# Side-chain preferences of a minibinder against an Aquimarina protein

## The target and its site

The target is a carboxypeptidase regulatory-like domain-containing protein from Aquimarina, and the sequence used here may be a single domain of it.

Target sequence: MKKLVLILLVICTACNLDEQDTLDPVFCTDELRAGLEITVKDATVNDLFLTSGITVTIVDGDYTETLVNFDNTNLFVGAFERTGTYVITVRGDNYETFTSTVPIIVDKDICHVITESREIILQPN

Starting binder, a helical miniprotein of 68 residues: QSFRELEEKYKDDPEQLLPIAMMYLYRAKQRGSKEAEEKFKRGKRMLRSGKVDPEELEELVEFVIENQ

Co-folded model of the target and the binder:
């Protein structure tokens, strides 16, 4: 039985190897996929994407998250690998606050969340 | 927002900062960085477990800052 204990110790040490984290199906990528991709535009100026001074907040029951605008993009992203039913609120300096009336359902396939993309138009005050 | 601005904004919110750092690690991983690949896998384990170790997160964040 001591040989079985030694084998178990080696297996436990090997459990820290990155290959032991392959609970994902073989055909899945290892990307971290956004559940939500949101663009925000001004209602009055053609093709004016808003990023500076804009806050995009999502709520799923007790869960709250602020979406992130990465540099060099017009996207607000979040809900990374998180399914849910989200109400979106968008606030901006000198804009009326937008709150979604139809929640956005983020589902998943066998590998990743299925990204839900939306464009939200803000009305200037 | 640059990563340094995002890190400053979320430095006290590790649950929000972790996936942000992982997006940058993924980009570095795609460019062929084996160190970024190792750190991305560590971040993925933390995300899956729901427990963010502050020291491990700081290591990921420092790598992203230094490898922008």
């Amino acid at each position: 039985m001591k040989k079985l204990v030694l084998i178990l110790l080696v297996i436990c040490t090997a459990c820290n190897l990155d290959e032991q984290d392959t609970l994902d199906p073989v055909f899945c990528t290892d990307e971290l996929r956004a559940g939500l991709e949101i663009t925000v535009k001004d209602a009055t100026v053609n093709d004016l994407f808003l990023t500076s001074g804009i806050t995009v907040t999502i709520v799923d029951g007790d869960y709250t998250e602020t979406l992130v605008n990465f540099d060099n993009t017009n996207l607000f992203v979040g809900a990374f690998e998180r399914t849910g039913t989200y109400v979106i609120t968008v606030r901006g300096d000198n804009y009326e606050t937008f709150t979604s009336t139809v929640p956005i359902i983020v589902d998943k396939d066998i590998c990743h969340v299925i990204t839900e993309s939306r464009e939200i138009i803000l009305q200037p005050n | 927002q640059s990563f340094r601005e995002l890190e400053e904004k979320y430095k006290d919110d590790p649950e929000q900062l972790l996936p942000i750092a992982m997006m940058y690690l993924y980009r570095a991983k795609q460019r062929g960085s084996k160190e970024a690949e190792e750190k991305f896998k560590r971040g993925k384990r933390m995300l899956r477990s729901g427990k963010v170790d502050p020291e491990e997160l700081e290591e990921l964040v420092e790598f992203v800052i230094e490898n922008q």

The site consists mostly of loops. One stretch of the target places the acidic Asp30 and Glu31 beside Leu32, while Val68, Phe70 and Phe80 offer further hydrophobic surface. Helix 2 of the starting binder spans both regions, with helix 1 near the target's Val68 and Phe70, and helix 3 against the acidic stretch.

All structures and binding effects described here are predicted by computation, and none has been measured. Each design carries one or two mutations of the best binder so far, called the reference, and is compared with it.

## The edges of the interface

The first design combines K44R with E66K, and predicted affinity is essentially unchanged. Binder Lys44, on helix 3, only grazes the target's Asp30, and arginine keeps both the positive charge and the marginal contact. Binder position 66, on helix 4, has no lasting contact with the target whichever charge it carries. Neither mutation is kept.

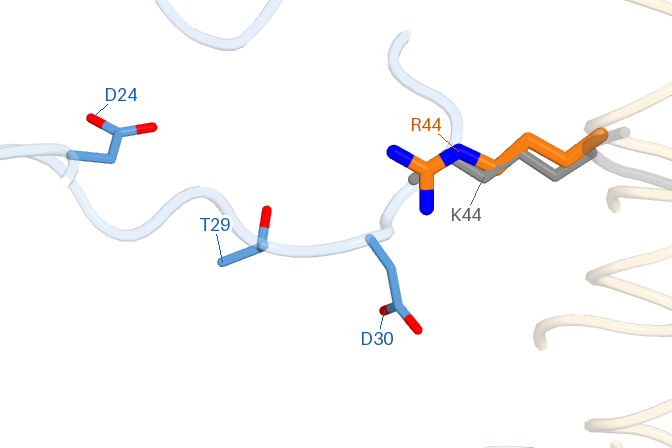
K44R beside target Asp24, Thr29 and Asp30, with the old side chain in gray, the new one in orange and target residues in blue. Only one of the repeated predictions is pictured each time, with dashes for its possible hydrogen bonds; the text follows the consensus of the predictions, so the two can differ.

With Q16L and K29I, the design ranks lower. In the reference, binder Gln16 hydrogen-bonds to the backbone of target Thr66, and binder Lys29 forms a salt bridge with target Asp30. The aliphatic replacements on helix 2 can supply neither interaction, so either loss may matter. The variant cannot be placed reliably on the target, which leaves its own contacts unknown.

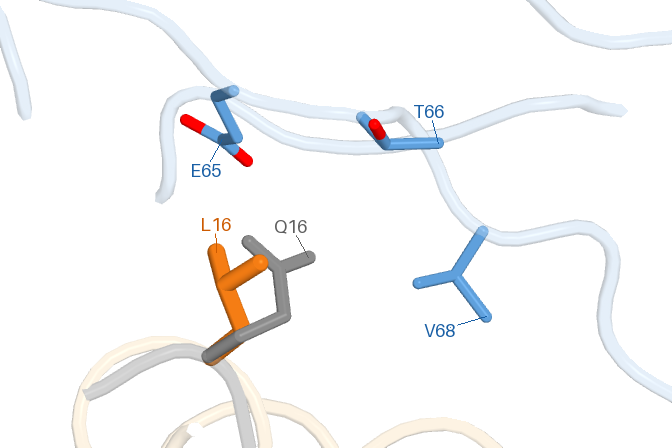
Q16L near target Glu65, Thr66 and Val68, with the variant laid onto the reference pose.

L6F, on helix 1, comes out about level in the prediction. Leucine and phenylalanine both rest against the target's Val68 and Phe70, suggesting that there is room for a larger hydrophobic group but little to gain from it. The starting binder remains the reference.

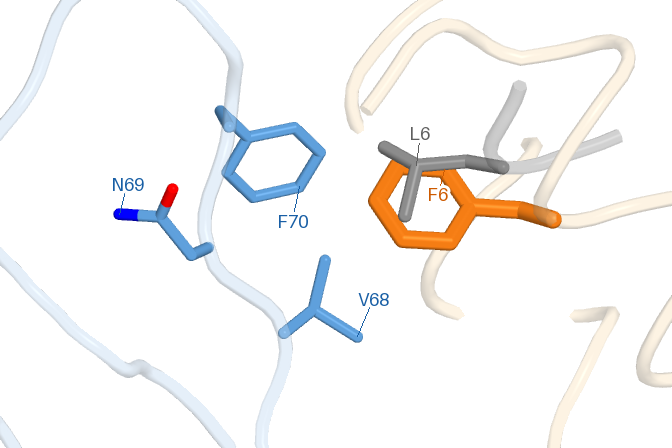
L6F with target Val68, Asn69 and Phe70.

## Helix 3 and the acidic loop

When E38K and F40Y are introduced together, predicted affinity increases. Binder Phe40 lies against target Asp30, Glu31 and Leu32, whereas tyrosine stays against Asp30 and adds hydrogen bonds to the backbone of Asp30 and Leu32. Loops often leave backbone groups available to a hydroxyl, making these bonds a plausible source of the gain. Binder residue 38 has no persistent contact before or after, but its new positive charge could also suit an acidic target, so the credit cannot be assigned. Both mutations are carried into the new reference.

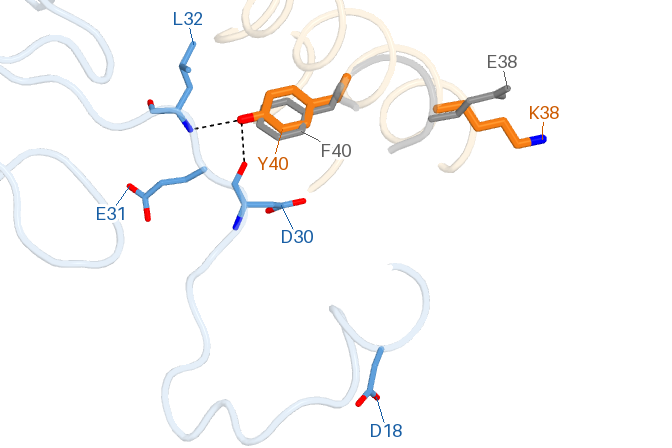
F40Y and E38K with target Asp18, Asp30, Glu31 and Leu32.

G43A leaves the modelled interaction about as strong as before. Neither glycine nor alanine engages the target steadily. Elsewhere, binder Tyr24 gains a contact with target Asp71, without evident benefit, and Gly43 is retained.

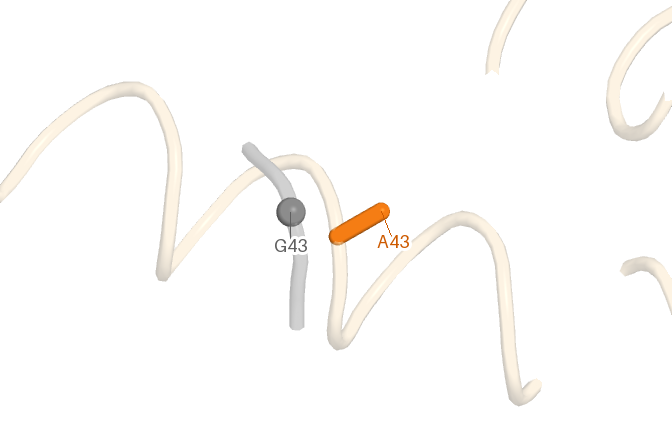
G43A, with no target residue close enough to be drawn.

## Contacts along helices 2 and 3

The pair Q16K and K44H ranks far lower. In the current reference, binder Gln16 only brushes target Glu65 and Thr66, and binder Lys44 has a similarly light contact with target Asp30. Such slight contacts do not explain so large a loss, and the variant has no dependable binding geometry to examine.

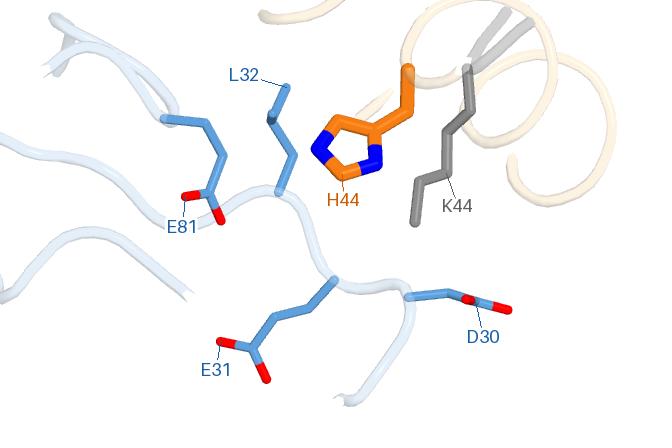
K44H with target Asp30, Glu31, Leu32 and Glu81.

Combining Y24F with K29L makes the modelled interaction much weaker. Binder Tyr24 sits against target Phe70 in the reference, while binder Lys29 pairs with target Asp30. The mutations remove a hydroxyl from the first position and a charge from the second. The resulting complex is uncertain, and this design alone cannot separate the two effects.

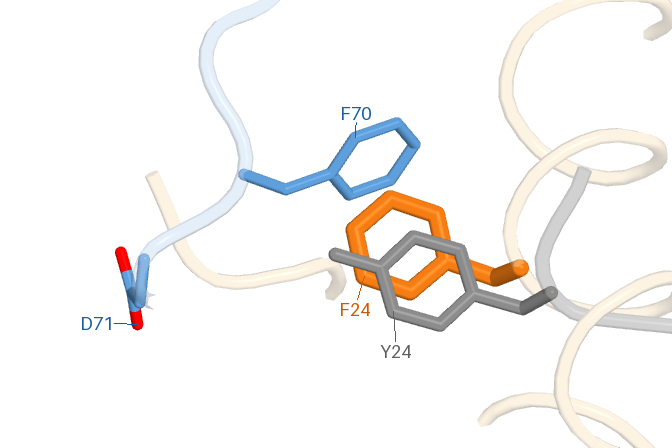
Y24F with target Phe70 and Asp71.

Y40L on its own comes out behind in the prediction. Leucine lacks both the ring that binder Tyr40 sets against target Asp30 and the hydroxyl that can reach the backbone of Asp30 and Leu32, and no clear binding mode emerges. Hydrophobicity alone therefore seems insufficient here, although the contributions of ring and hydroxyl remain entangled.

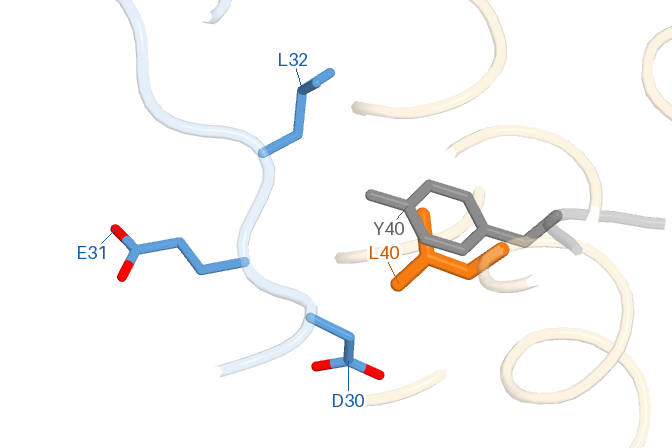
Y40L with target Asp30, Glu31 and Leu32.

For K29L alone, predicted affinity decreases. Leucine cannot form the salt bridge to target Asp30, and the binder's placement becomes doubtful. All the designs that put an aliphatic residue here fall behind, consistent with a useful charge pair. The loss is smaller than with Y24F included, which suggests that removing the hydroxyl of binder Tyr24 carries a further cost, at least in that combination.

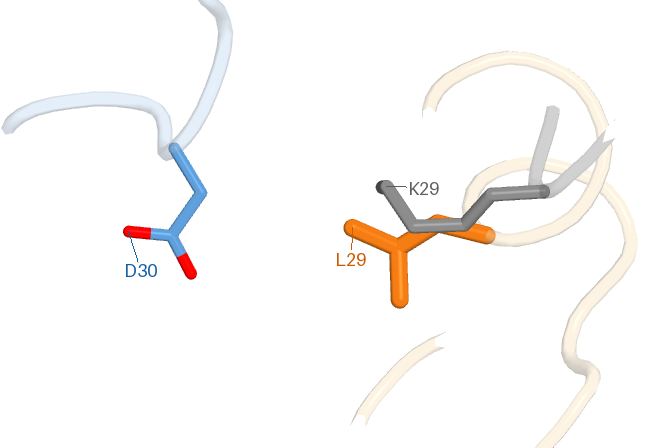
K29L with target Asp30.

A design bearing Q16F and Y24F falls far behind in the prediction. It puts a bulky nonpolar ring where binder Gln16 skims target Glu65 and Thr66, and again removes the hydroxyl from the ring next to target Phe70. No trustworthy arrangement of the complex is found. Leucine, lysine and phenylalanine at binder position 16 have all accompanied losses, but always with a second mutation, so the case for glutamine is indirect.

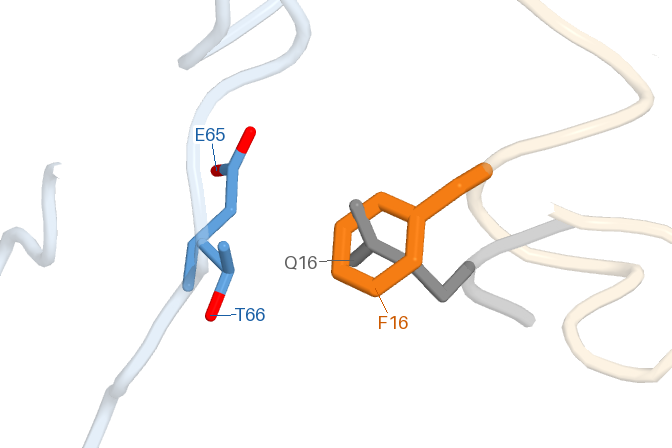
Q16F with target Glu65 and Thr66.

With L47V, the modelled interaction gets weaker. Binder Leu47, on helix 3, makes a hydrophobic contact with target Leu32. Valine is shorter and less favorable in a helix, so it may fail to reach its partner or may unsettle the local structure. The model is too uncertain to distinguish these possibilities.

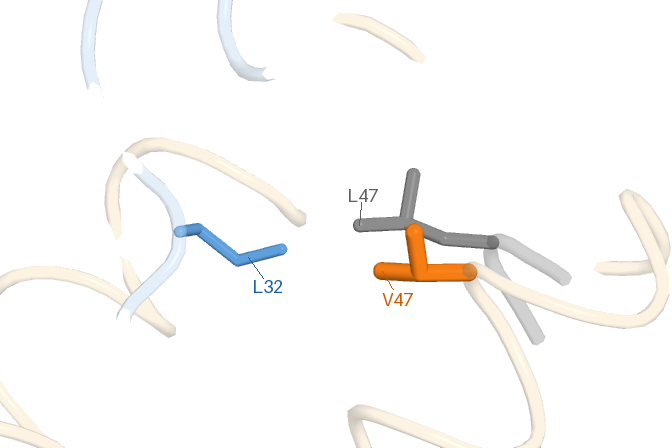
L47V with target Leu32.

## The N-terminal region and the face of helix 2

Q1L together with M22I ranks lower. Binder Gln1 shares a backbone-to-backbone hydrogen bond with target Asn69, and binder Met22 is at the edge of contact with target Leu32. A backbone bond needs no particular side chain, so these contacts offer no clear explanation, and the variant's position on the target is unresolved.

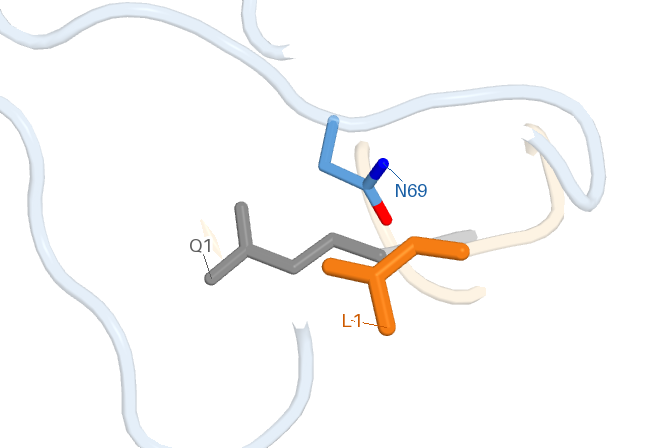
Q1L with target Asn69.

After the mutations M23I and Y26N, predicted affinity decreases. In the reference, binder Met23 nestles against target Phe70 and Phe80, and binder Tyr26 lies along target Glu31. Branched isoleucine may fit the aromatic rings less well than flexible methionine, while asparagine offers much less surface than tyrosine. Either could be responsible, and there is no reliable model of the new contacts.

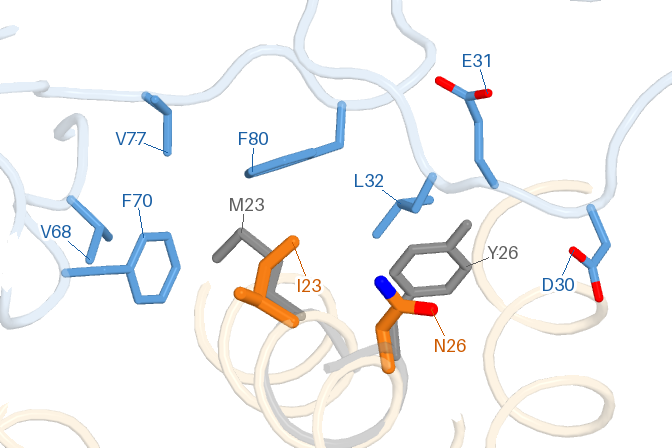
M23I and Y26N with target Asp30, Glu31, Leu32, Val68, Phe70, Val77 and Phe80.

The single mutation Y26H also comes out behind in the prediction, with no well-defined complex. Histidine keeps a flat ring, but one that is smaller and more polar. The contact with target Glu31 may depend on a broad nonpolar face, of the kind that can cover a glutamate's methylene groups.

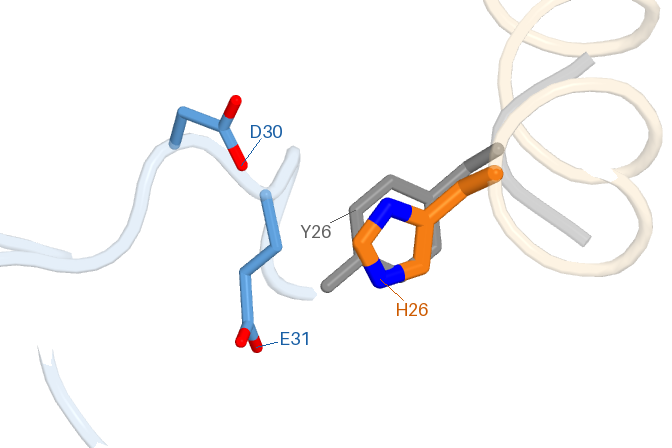
Y26H with target Asp30 and Glu31.

When Q1R is paired with I20E, predicted affinity decreases sharply. Arginine could in principle preserve the backbone bond between binder Gln1 and target Asn69. Glutamate, however, puts a negative charge where binder Ile20 meets the hydrophobic Val68 of an already acidic target. This is chemically the likelier cause, though the mutation is not isolated and the variant has no credible docked position.

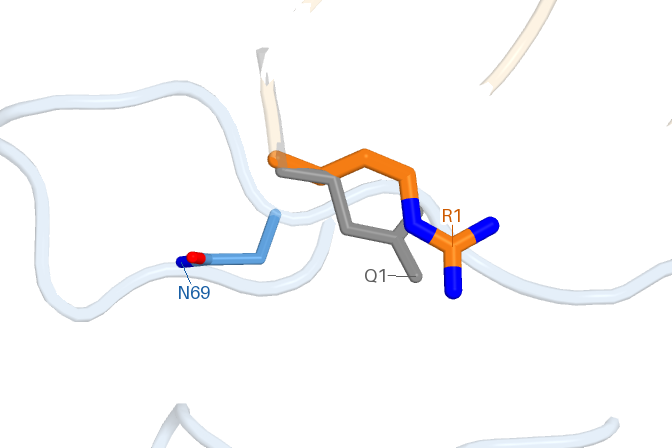
Q1R near target Asn69, with the variant laid onto the reference pose.

L6M and Y24M together weaken the modelled interaction. Binder Leu6 contacts target Val68 in the reference, and binder Tyr24 contacts target Phe70. Methionine keeps both positions hydrophobic, but its flexible chain may reproduce neither shape. Where the new side chains would sit remains unclear.

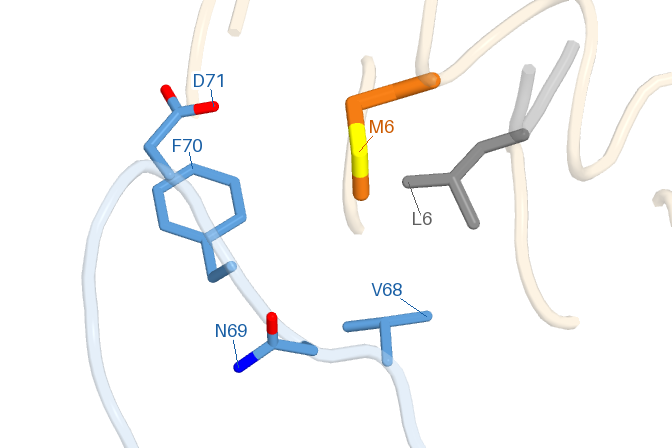
L6M with target Val68, Asn69, Phe70 and Asp71.

Y24M by itself ranks lower too, again without a settled orientation on the target. Replacing the tyrosine beside target Phe70 is thus enough to cause a loss, and the previous result need not implicate L6M. Taken with the Y24F designs, this suggests that both the ring and the hydroxyl are useful at binder position 24.

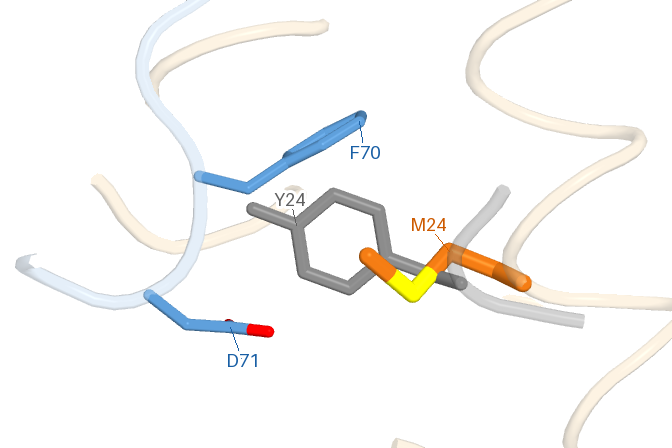
Y24M with target Phe70 and Asp71.

Y26F produces no appreciable change in predicted affinity. Phenylalanine maintains the contact with target Glu31 and also meets Asp30. Since histidine falls behind, as does the design containing asparagine, binder position 26 appears to favor a six-membered aromatic ring, with the hydroxyl optional. The reference keeps tyrosine and still differs from the start only by E38K and F40Y.

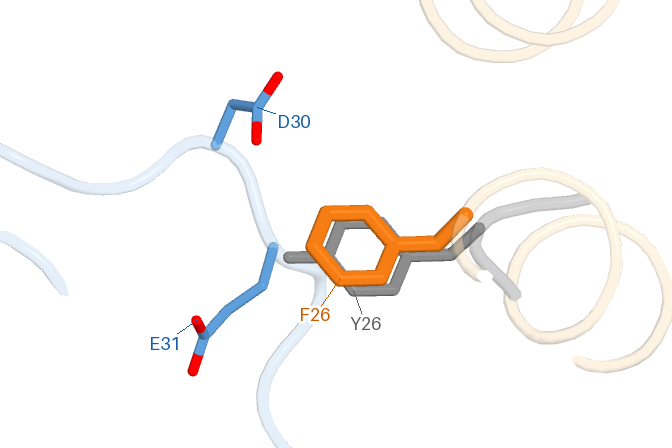
Y26F with target Asp30 and Glu31.

With P19K, the modelled interaction gets much stronger, and this design becomes the reference. Binder Pro19 scarcely reaches target Leu32 in the preceding reference, whereas lysine lies against both Leu32 and Phe80. These partners are hydrophobic, so the long hydrocarbon portion of lysine is probably what suits them. Replacing proline may also relax the backbone of helix 2, and the added charge may complement the acidic target.

The binder also shifts on the site. Its Gln1 now rests against target Asp71 and hydrogen-bonds to that residue's backbone, and its Lys9 bonds to the backbone of target Ile54. In exchange, binder Leu6 leaves target Val68, binder Met23 leaves target Phe70, and binder Arg27 loses a salt bridge with target Asp71. The gain follows from one mutation, but it may reflect this wider rearrangement as much as the local contacts.

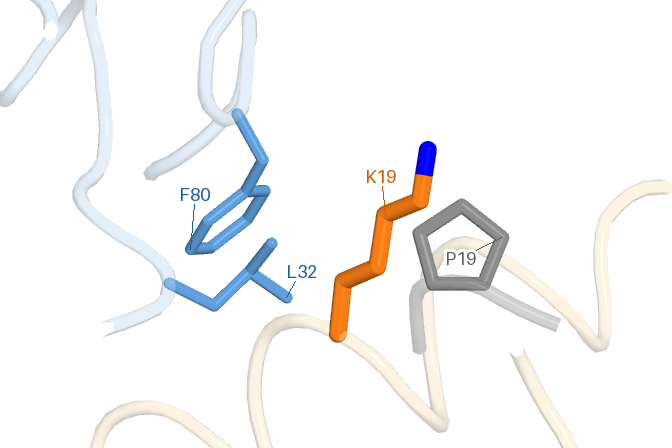
P19K with target Leu32 and Phe80.

## The interface as a whole

The best design overall carries P19K, E38K and F40Y. It ranks far higher than the starting binder, and its interface is predicted with confidence.

Final sequence: QSFRELEEKYKDDPEQLLKIAMMYLYRAKQRGSKEAEKKYKRGKRMLRSGKVDPEELEELVEFVIENQ

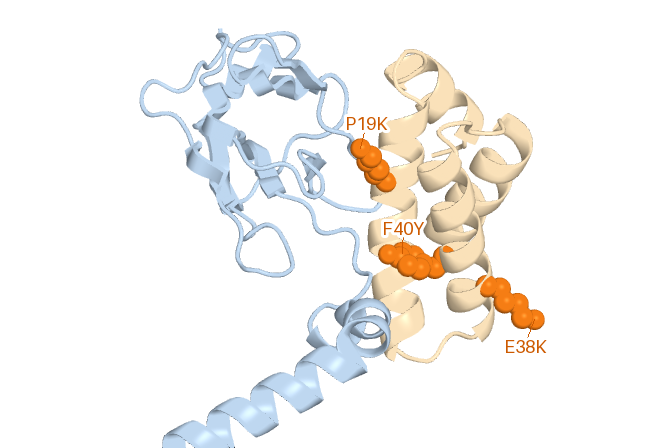
The whole final complex, with the target in pale blue, the binder in pale orange and the side chains changed by P19K, E38K and F40Y as orange spheres.

The predictions favor a binder that covers the target's hydrophobic surface with helix 2. In the final complex, binder Ile20 contacts target Val68, Phe70, Val77 and Phe80, and binder Met23 meets Val77 and Phe80. Binder Tyr24 lies against target Phe70 and Thr73 and hydrogen-bonds to the latter. The binder's Leu6, Val61, Val64 and Ile65 also gather around target Phe70, while its Lys19, Met22 and Leu47 cover target Leu32. Single mutations support lysine over proline at binder position 19, tyrosine over methionine at 24, and leucine over valine at 47.

At the acidic loop, the predictions favor aromatic rings and positive charges on the binder: tyrosine or phenylalanine at 26, tyrosine within reach of the target backbone at 40, and lysine or arginine at 44. In the final model, binder Lys44 pairs with target Asp30, and binder Arg27 pairs with target Glu37 in a strand. Lysine is also preferred at binder position 29, although its salt bridge belongs to the earlier pose, in which most of these preferences were examined.

The changes to avoid, according to the predictions, are aliphatic replacements for binder Tyr24, Lys29 or Tyr40, a smaller polar residue at 26, and a shorter side chain at 47. On the less direct evidence of paired mutations, the same caution applies to placing a negative charge at 20, removing the hydroxyl at 24 and replacing Gln16.